# Reading a minibinder's interface, edit by edit

An aspartate sits on a loop beside a largely nonpolar surface of our target, a lysophospholipid acyltransferase family protein from Bdellovibrionales. Facing it is a helical minibinder of 63 residues.

Target: MLNTLAPYLLFAIYRLLYWTWRIRIVECNEVKRRLASGEGFVLAHWHGDELGVLHLLKRYHVATIISSSKDGDIMNKACQLLGAETARGSSTRGGTSALKGLLRLVKEGRRPSLAVDGPKGPIHKVKPGVLQVSRLSGLPIFPISFYSSSSFIFKKSWNQAQLPLPFSRLTVYVGEGMEPVNKSDDGHSEELCRELENRLNKTRNKAKQIAQGDKIE

Starting binder: MTMIEKLYEFLMNYEGLTDEQKKQLKNVYDDLVEESSEDESGIEKLYKAILLFIYYYFYNYFQ

Modelled complex:
């Protein structure tokens, strides 16, 4: 009974937060074009930024990976209520089952979204799983980040998770993307991982710059 | 016991947490308790319990 109600509680908490936020979404031109045409893309974000971008699951028609644990069942249902499809599994145990499920959802028209330094960090270090998704799907990777006027930060967590406070101004930026990872790449390129890290950092900085321009209003 | 202490003890004893998950939950709990003041209202205490609940679900199970 409690496990049946917990997903709805999580959904309700998030929807109330979302309702209080003043959200601005700014997208690079290629993302706008792909949304208009129905083309796919891969979204990349930092694990600690999850709550600030989770409201986009419906907008981008997202598919993501949720742990197959019993508590993961609760989060899975909550994400589905928020508009996502999910692949179940561990990105670290055996490697491939959750990836296969995610790629099936991509073939069904979903856009994969990954917390690229998760599930265990270290913080802000891109792991190659997102490169494999891009390589096998043929889709480009777009970094997404946000700036919030006021946040609570879980300072002692590995991901320094950020929760935008109720009624804050939240500026989301989807930045310039990386071209699809070539099939000739083995999908473990440190150079490509560092490139994505740089793009995520630029995207975070740009979100802040956009938000600071909004202060004149 | 305060509300956040009760929730913390409940979650720490909840079946299925790995040692790493327990470590992260403890770090977050300590952070929330460290930021508490003696003059916290009941609403502020509830907010901190909700933050712990949100952290547990939203940040332990996304891959």
């Amino acid at each position: 009974m409690l496990n049946t109600l917990a997903p709805y509680l999580l959904f309700a908490i998030y929807r109330l937060l979302y309702w209080t936020w003043r959200i601005r979404i700014v997208e690079c031109n290629e993302v706008k074009r792909r949304l208009a045409s129905g083309e796919g893309f891969v979204l990349a974000h930092w694990h600690g930024d999850e709550l600030g971008v989770l409201h986009l699951l419906k907008r981008y028609h997202v598919a993501t990976i949720i742990s197959s644990s019993k508590d993961g069942d609760i989060m899975n249902k909550a994400c589905q209520l928020l508009g996502a499809e999910t692949a179940r599994g561990s990105s670290t145990r055996g490697g491939t089952s959750a990836l296969k499920g995610l790629l099936r959802l991509v073939k069904e028209g979903r856009r994969p979204s990954l917390a690229v330094d998760g599930p265990k960090g270290p913080i802000h270090k891109v792991k190659p799983g997102v490169l494999q998704v891009s390589r096998l799907s043929g889709l480009p990777i777009f970094p997404i980040s946000f700036y919030s006027s006021s946040s609570f930060i879980f300072k002692k967590s590995w991901n320094q998770a950020q929760l935008p406070l109720p009624f804050s101004r939240l500026t989301v930026y989807v930045g310039e993307g990386m071209e699809p990872v070539n099939k000739s790449d083995d999908g473990h390129s440190e150079e490509l991982c560092r490139e994505l890290e740089n793009r995520l950092n630029k995207t975070r900085n740009k979100a802040k710059q956009i938000a600071q321009g909004d202060k004149i209003e | 016991m305060t509300m956040i202490e009760k929730l913390y003890e409940f979650l720490m004893n909840y079946e299925g947490l790995t040692d790493e998950q327990k470590k992260q939950l403890k770090n977050v709990y300590d952070d929330l308790v460290e930021e508490s003041s003696e003059d916290e209202s009941g609403i502020e205490k509830l907010y901190k319990a909700i933050l712990l609940f949100i952290y547990y679900y939203f940040y332990n199970y996304f891959q």

That aspartate is the target's Asp71. The binder's third helix and tail lay aromatic rings around it and across the neighbouring helices, while its second helix follows the target from Phe152 to Trp158. Every structure and outcome here is computed, not measured, and may be mistaken.

Each design edits the best binder so far, the working design, and is compared with it.

## Histidine in place of Glu20

Q: Glu20, on the binder's second helix, has no steady target partner. Does histidine here do anything to binding at all?

A: Yes, it strengthens predicted binding, and we keep it. His20 rests against target Lys120 and Trp158, probably because its flat ring suits the lysine's carbon chain and the tryptophan's face.

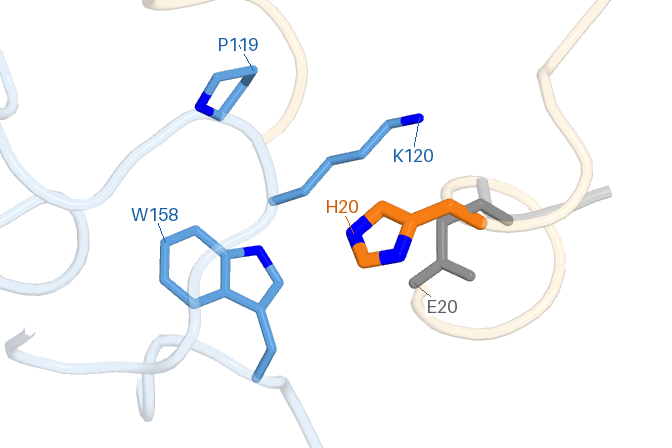
Histidine (orange) in place of Glu20 (gray), with target Lys120 and Trp158 (blue). Throughout, dashed lines are the polar contacts of just the one model drawn; the description keeps to bonds found in a majority of the models.

## Isoleucine in place of Leu51, phenylalanine in place of Tyr55

Q: On the binder's third helix, Leu51 touches target Phe152 and Phe154, and Tyr55 touches target Phe154, Ser157 and Ala161. Do these edits bring stronger binding than the working design's?

A: No, predicted binding weakens greatly, and we drop both. No reliable placement of the binder emerges, and this pair alone cannot apportion blame.

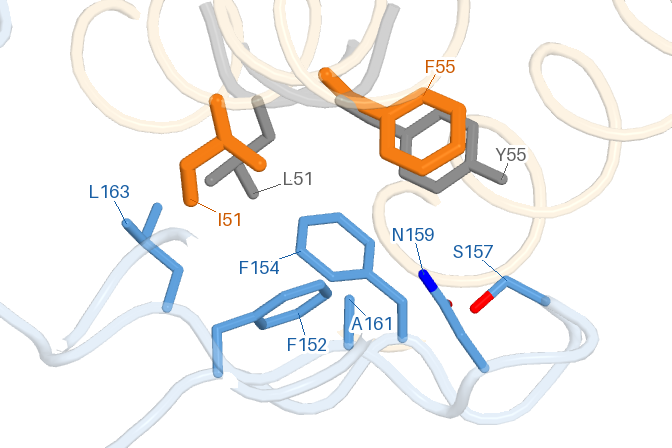
Isoleucine and phenylalanine in place of Leu51 and Tyr55, near target Phe152 and Phe154.

## Isoleucine in place of Phe62

Q: Phe62, in the binder's tail, meets target Glu50, Leu54, Thr64, Ile66, Met75 and Cys79. With isoleucine, is binding increased, decreased or unchanged?

A: About unchanged in the prediction, so Phe62 stays. Isoleucine retains Glu50, Met75 and a backbone hydrogen bond to target His47, which may be enough.

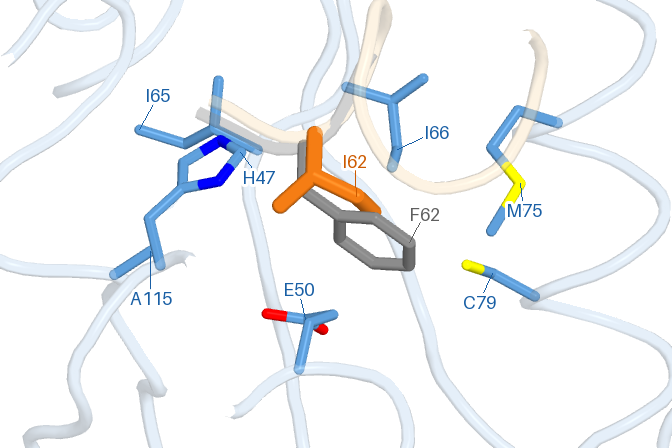
Isoleucine in place of Phe62, near target His47, Glu50 and Met75.

## Lysine in place of Tyr57

Q: Tyr57, on the binder's third helix, lies against target Leu10, Asp71 and Ile74. Does lysine affect binding at all?

A: Yes, it sharply weakens predicted binding, leaving no dependable bound arrangement, so Tyr57 stays. A positive charge might attract Asp71, but probably cannot replace a broad ring against two nonpolar neighbours.

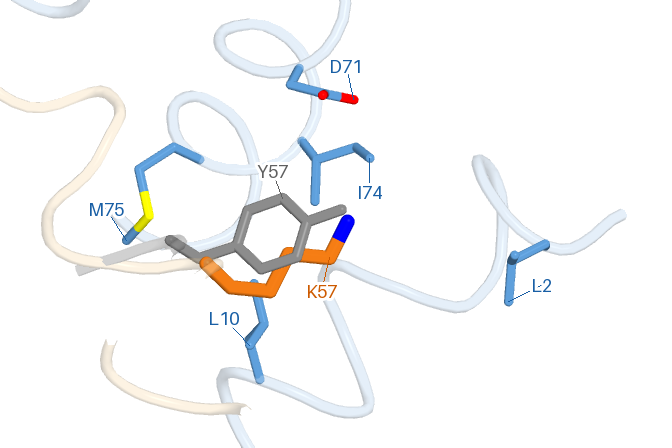
Lysine in place of Tyr57, near target Leu10, Asp71 and Ile74.

## Methionine in place of Gln24

Q: Gln24, on the binder's second helix, touches target Trp158 and hydrogen-bonds to its backbone. Does methionine bring stronger binding?

A: No, computed binding weakens, and Gln24 stays. The binder's placement becomes uncertain, plausibly because methionine lacks the amide that makes this bond.

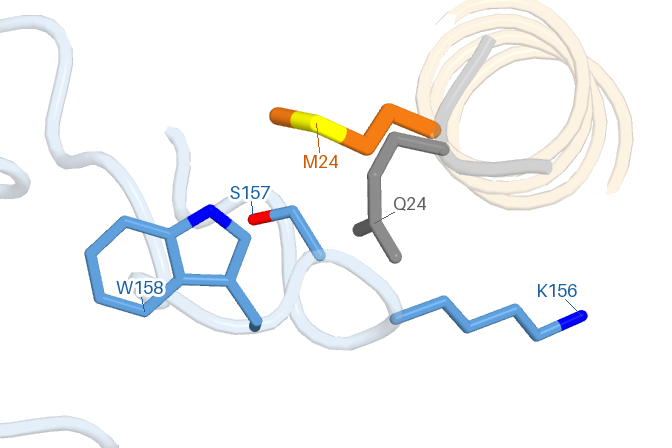
Methionine in place of Gln24, near target Trp158.

## Isoleucine in place of Leu51

Q: Binder Leu51 contacts target Phe152 and Phe154. With isoleucine as the only edit, is binding increased, decreased or unchanged?

A: Decreased, by prediction, with no trustworthy placement, so Leu51 stays. Isoleucine branches nearer the backbone and may fit those rings poorly. The earlier pair fares worse still, suggesting that removing Tyr55's hydroxyl adds a cost.

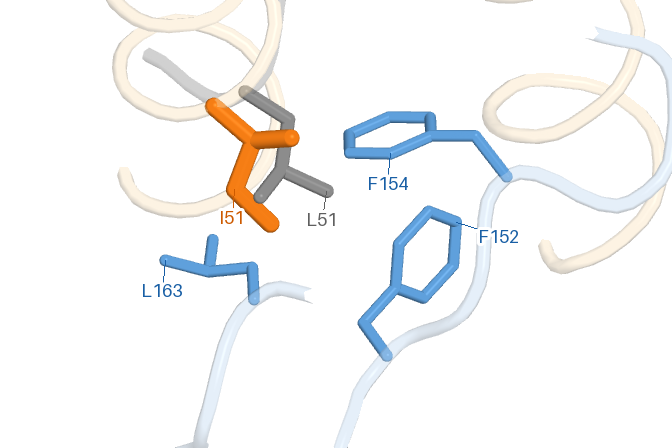
Isoleucine in place of Leu51, near target Phe152, Phe154 and Leu163.

## Arginine in place of Tyr14

Q: Tyr14, in a binder loop, touches target Leu2 and Asp71 and hydrogen-bonds to target Asn3. Does arginine do anything to binding?

A: Yes, it greatly strengthens predicted binding and joins the working design. Arg14 keeps the Asn3 bond and forms a salt bridge with Asp71, while binder Glu15 pairs with target Lys70. These matched charges probably outweigh the hydrogen bond that binder Tyr61 loses to Asp71.

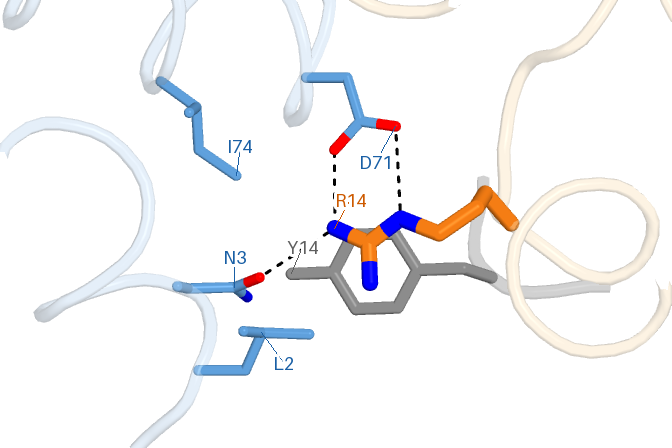
Arginine in place of binder Tyr14, near target Asn3 and Asp71.

## Isoleucine in place of Phe62, with Arg14 present

Q: Binder Phe62 still occupies its pocket around target Ile66 and Met75. Does isoleucine now bring stronger binding?

A: No, modelled binding roughly matches the working design's, and Phe62 stays. Isoleucine loses target Leu54 and Thr64, perhaps offset by new hydrogen bonds from binder Asp31 to the target's backbone.

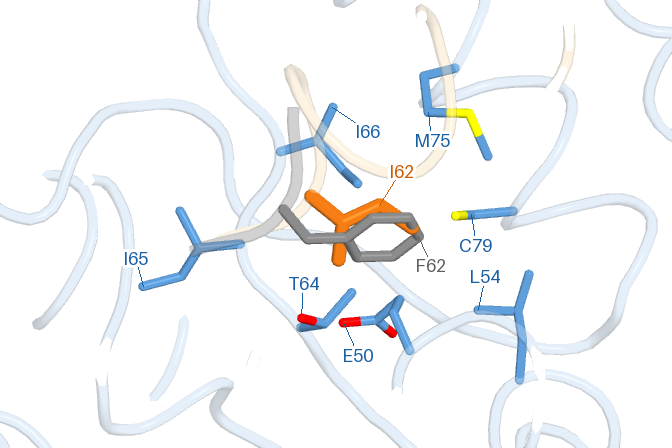
Isoleucine in place of Phe62, near target Ile66, Met75 and Cys79.

## Valine in place of Phe58, lysine in place of Tyr59

Q: On the binder's third helix, Phe58 touches target Leu10, Tyr14, Leu51, Leu54 and Met75. Binder Tyr59 meets target His47, Gly48, Glu50 and Ala161 and hydrogen-bonds to the target's backbone. With both edits, is binding increased, decreased or unchanged?

A: Decreased in the prediction, and neither is kept. Val58 reaches only target Glu50, Leu51 and Met75, while Lys59 turns to target Trp158 and Asn159. Lost aromatic packing is a plausible cause, though either edit could be responsible.

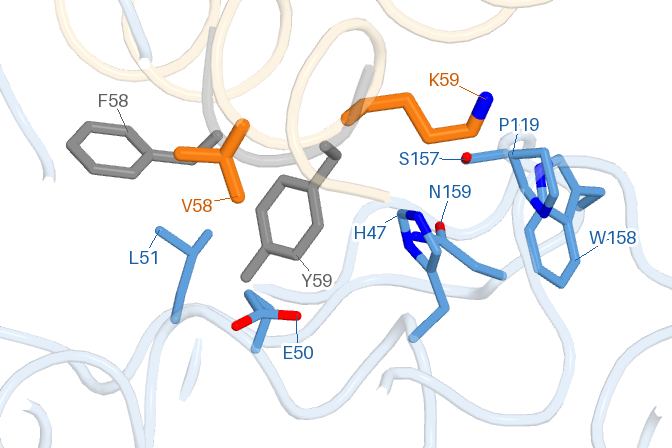
Valine and lysine in place of Phe58 and Tyr59, near target Glu50, Leu51 and Trp158.

## Lysine in place of Phe58

Q: Binder Phe58 sits among the target's leucines, Tyr14 and Met75. Does lysine here affect binding at all?

A: Yes, predicted binding is far weaker, so Phe58 stays. Lysine touches only target Leu51. Bringing a charge into this oily hollow probably means giving up water without gaining a partner.

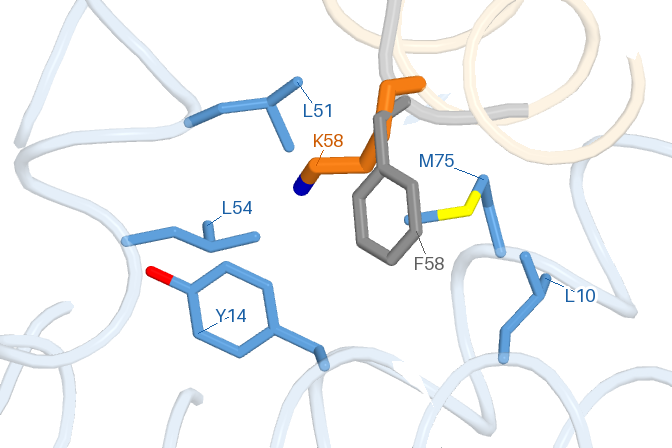
Lysine in place of Phe58, near target Leu10, Leu51 and Met75.

## Leucine in place of Val28

Q: Val28, on the binder's second helix, touches target Phe154 and Ser157. Does leucine bring stronger binding?

A: No, computed binding falls steeply, and Val28 stays. Leucine keeps Phe154 and loses Ser157, while other contacts appear elsewhere. Crowding is possible, but the contacts do not explain so large a loss.

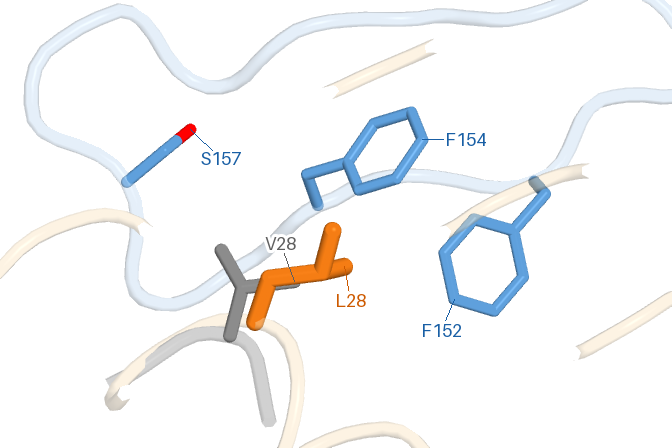
Leucine in place of Val28, near target Phe154 and Ser157.

## Asparagine in place of His20, glutamate in place of Tyr56

Q: Binder His20 rests on target Lys120 and Trp158, and Tyr56, on the binder's third helix, hydrogen-bonds to target Asp71. With both edits, is binding increased, decreased or unchanged?

A: Decreased, as modelled, and we drop both. Neither new residue holds a steady contact, and binder Glu15 loses its salt bridge. Losing the histidine ring may hurt, as may placing an acid near Asp71.

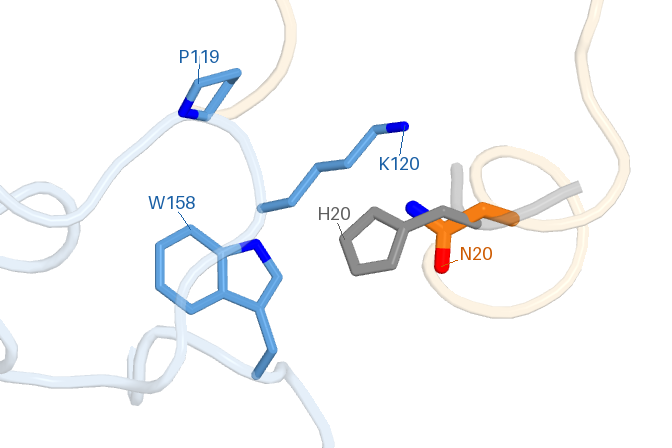
Asparagine in place of His20, near target Lys120 and Trp158.

## Valine in place of Tyr55, lysine in place of Tyr57

Q: Binder Tyr55 touches target Phe154, Ser157 and Ala161, while binder Tyr57 meets target Leu10 and Ile74 and hydrogen-bonds to Asp71. Do these edits do anything to binding?

A: Yes, they greatly weaken predicted binding, with no credible placement, and both tyrosines stay. Lys57 alone is already very costly in an earlier design, so we cannot judge valine's share.

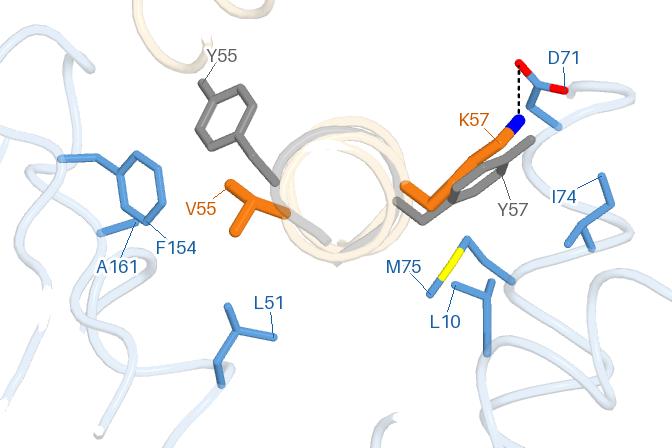
Valine and lysine in place of Tyr55 and Tyr57, near target Asp71 and Phe154.

## Phenylalanine in place of Tyr61

Q: Tyr61, in the binder's tail, touches target Asp71, Gly72 and Met75 and pairs backbones with target Ser67. Does phenylalanine bring stronger binding?

A: Yes, stronger binding is predicted, and we keep it. Those contacts all survive, and binder Tyr59 gains packing against target Leu51. Since Arg14 arrived, Tyr61 has lacked its bond to Asp71, so the edit may spare the cost of burying an unpartnered hydroxyl.

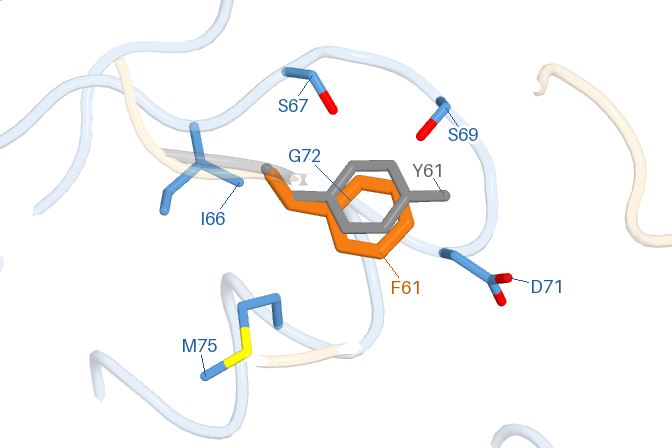
Phenylalanine in place of Tyr61, near target Ser67, Asp71 and Met75.

## Isoleucine in place of Phe62, with Phe61 present

Q: Binder Phe62 holds the same target pocket beside its new neighbour. With isoleucine, is binding increased, decreased or unchanged?

A: Essentially unchanged by prediction, and Phe62 stays. Isoleucine still reaches target Glu50, Ile66, Met75 and Cys79, suggesting that this pocket accepts nonpolar bulk without requiring a ring.

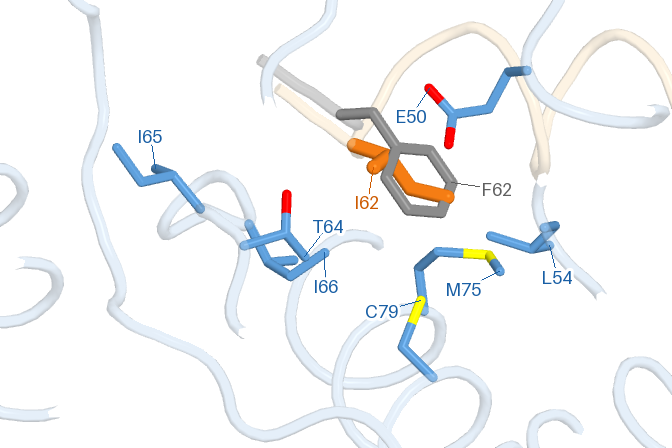
Isoleucine in place of Phe62, near target Glu50, Ile66 and Cys79.

## Glycine in place of Phe58, phenylalanine in place of Gln63

Q: Binder Phe58 fills the leucine-rich hollow, and the binder's terminal Gln63 touches target Ile65 and Pro119. Do these edits affect binding at all?

A: Not really, the pair is predicted to be neutral and is not kept. Gly58 only grazes target Glu50 and Leu51, whereas Phe63 keeps its backbone bonds and adds target Ser67, Ser90 and Ser91. A gain there may offset the emptied hollow, but neither edit is tested alone.

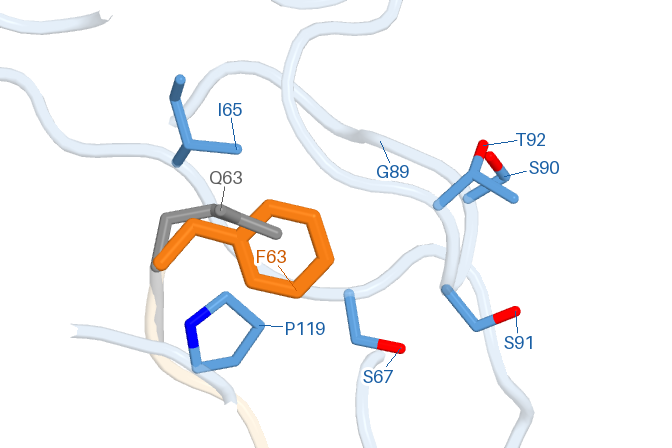
Phenylalanine in place of Gln63, near target Ile65, Ser90 and Pro119.

## Aspartate in place of Asn27

Q: Asn27, on the binder's second helix, leans on target Lys156. Does aspartate bring stronger binding?

A: No, computed binding about matches the working design's, and Asn27 stays. Aspartate merely brushes the lysine and forms no salt bridge, which may be why the opposite charge earns nothing.

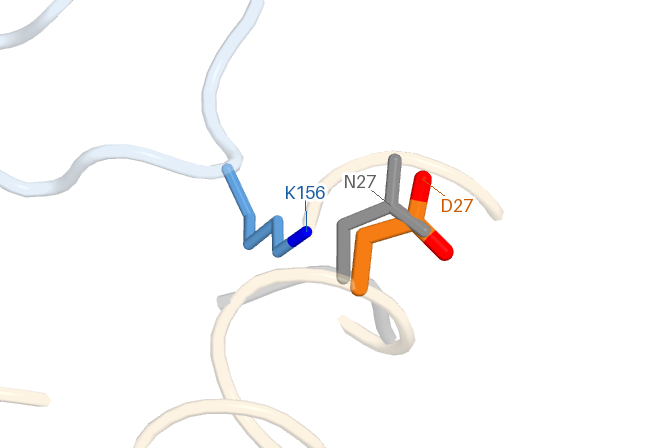
Aspartate in place of Asn27, near target Lys156.

## Glutamine in place of Asp31, tryptophan in place of Tyr47

Q: Asp31, on the binder's second helix, touches target Lys156, and Tyr47, on its third, skims target Phe152 and Leu165. With both edits, is binding increased, decreased or unchanged?

A: Increased in the prediction, and both are kept. Gln31 hydrogen-bonds to the backbone of target Ile153, Lys155 and Lys156, Trp47 rests on target Pro166, and binder Glu34 gains a salt bridge with Lys156. Glutamine's longer reach and tryptophan's broader ring may both help, but their shares cannot be separated.

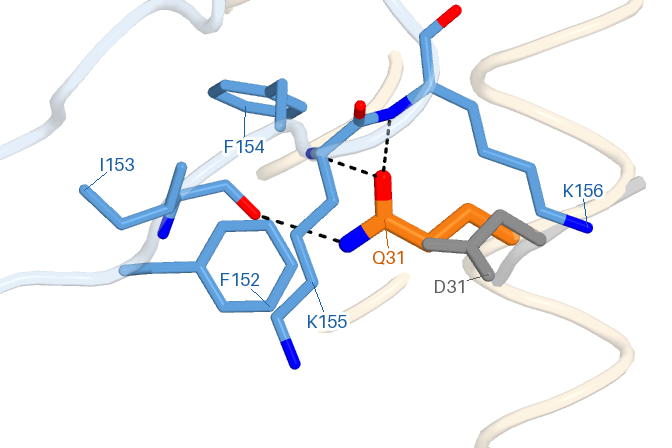
Glutamine in place of Asp31, near target Ile153, Lys155 and Lys156.

## What this target wants from a binder

The best design carries Arg14, His20, Gln31, Trp47 and Phe61, and is predicted to bind far better than the start, with a confidently modelled interface.

Final binder: MTMIEKLYEFLMNREGLTDHQKKQLKNVYDQLVEESSEDESGIEKLWKAILLFIYYYFYNFFQ

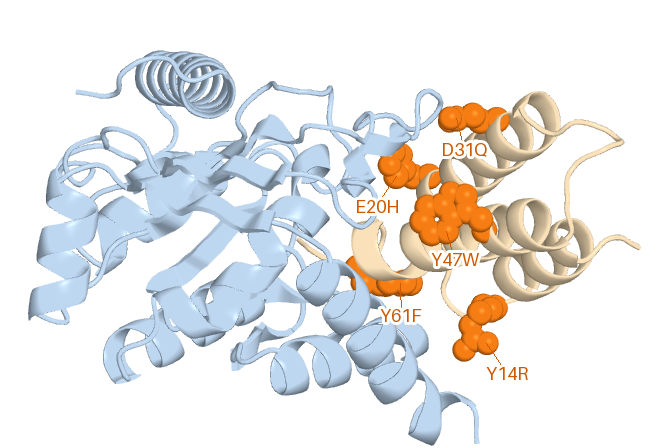
The final complex, with the target pale blue, the binder pale orange and the side chains that differ from the start as orange spheres.

The predictions favor a nonpolar, largely aromatic face on the binder's third helix and tail. Binder Tyr57 and Phe58 cover the target's helices, with Tyr55 and Tyr59 alongside, although those two are only edited in pairs. Binder position 51 prefers leucine to isoleucine, position 61 prefers phenylalanine to tyrosine with Arg14 present, and position 62 takes either phenylalanine or isoleucine.

Around that face, they favor polar groups with definite partners: binder Arg14 and Glu15 opposite target Asp71 and Lys70, and binder Gln24 bonded to the backbone of target Trp158. Histidine suits binder position 20, and Gln31 with Trp47 is favored as a pair.

They disfavor lysine at binder positions 57 and 58, leucine at 28, methionine at 24, and asparagine at 20 combined with glutamate at 56. A nearby opposite charge is not enough to justify a charged side chain, which appears to help here when it forms a salt bridge and leaves the nonpolar packing intact.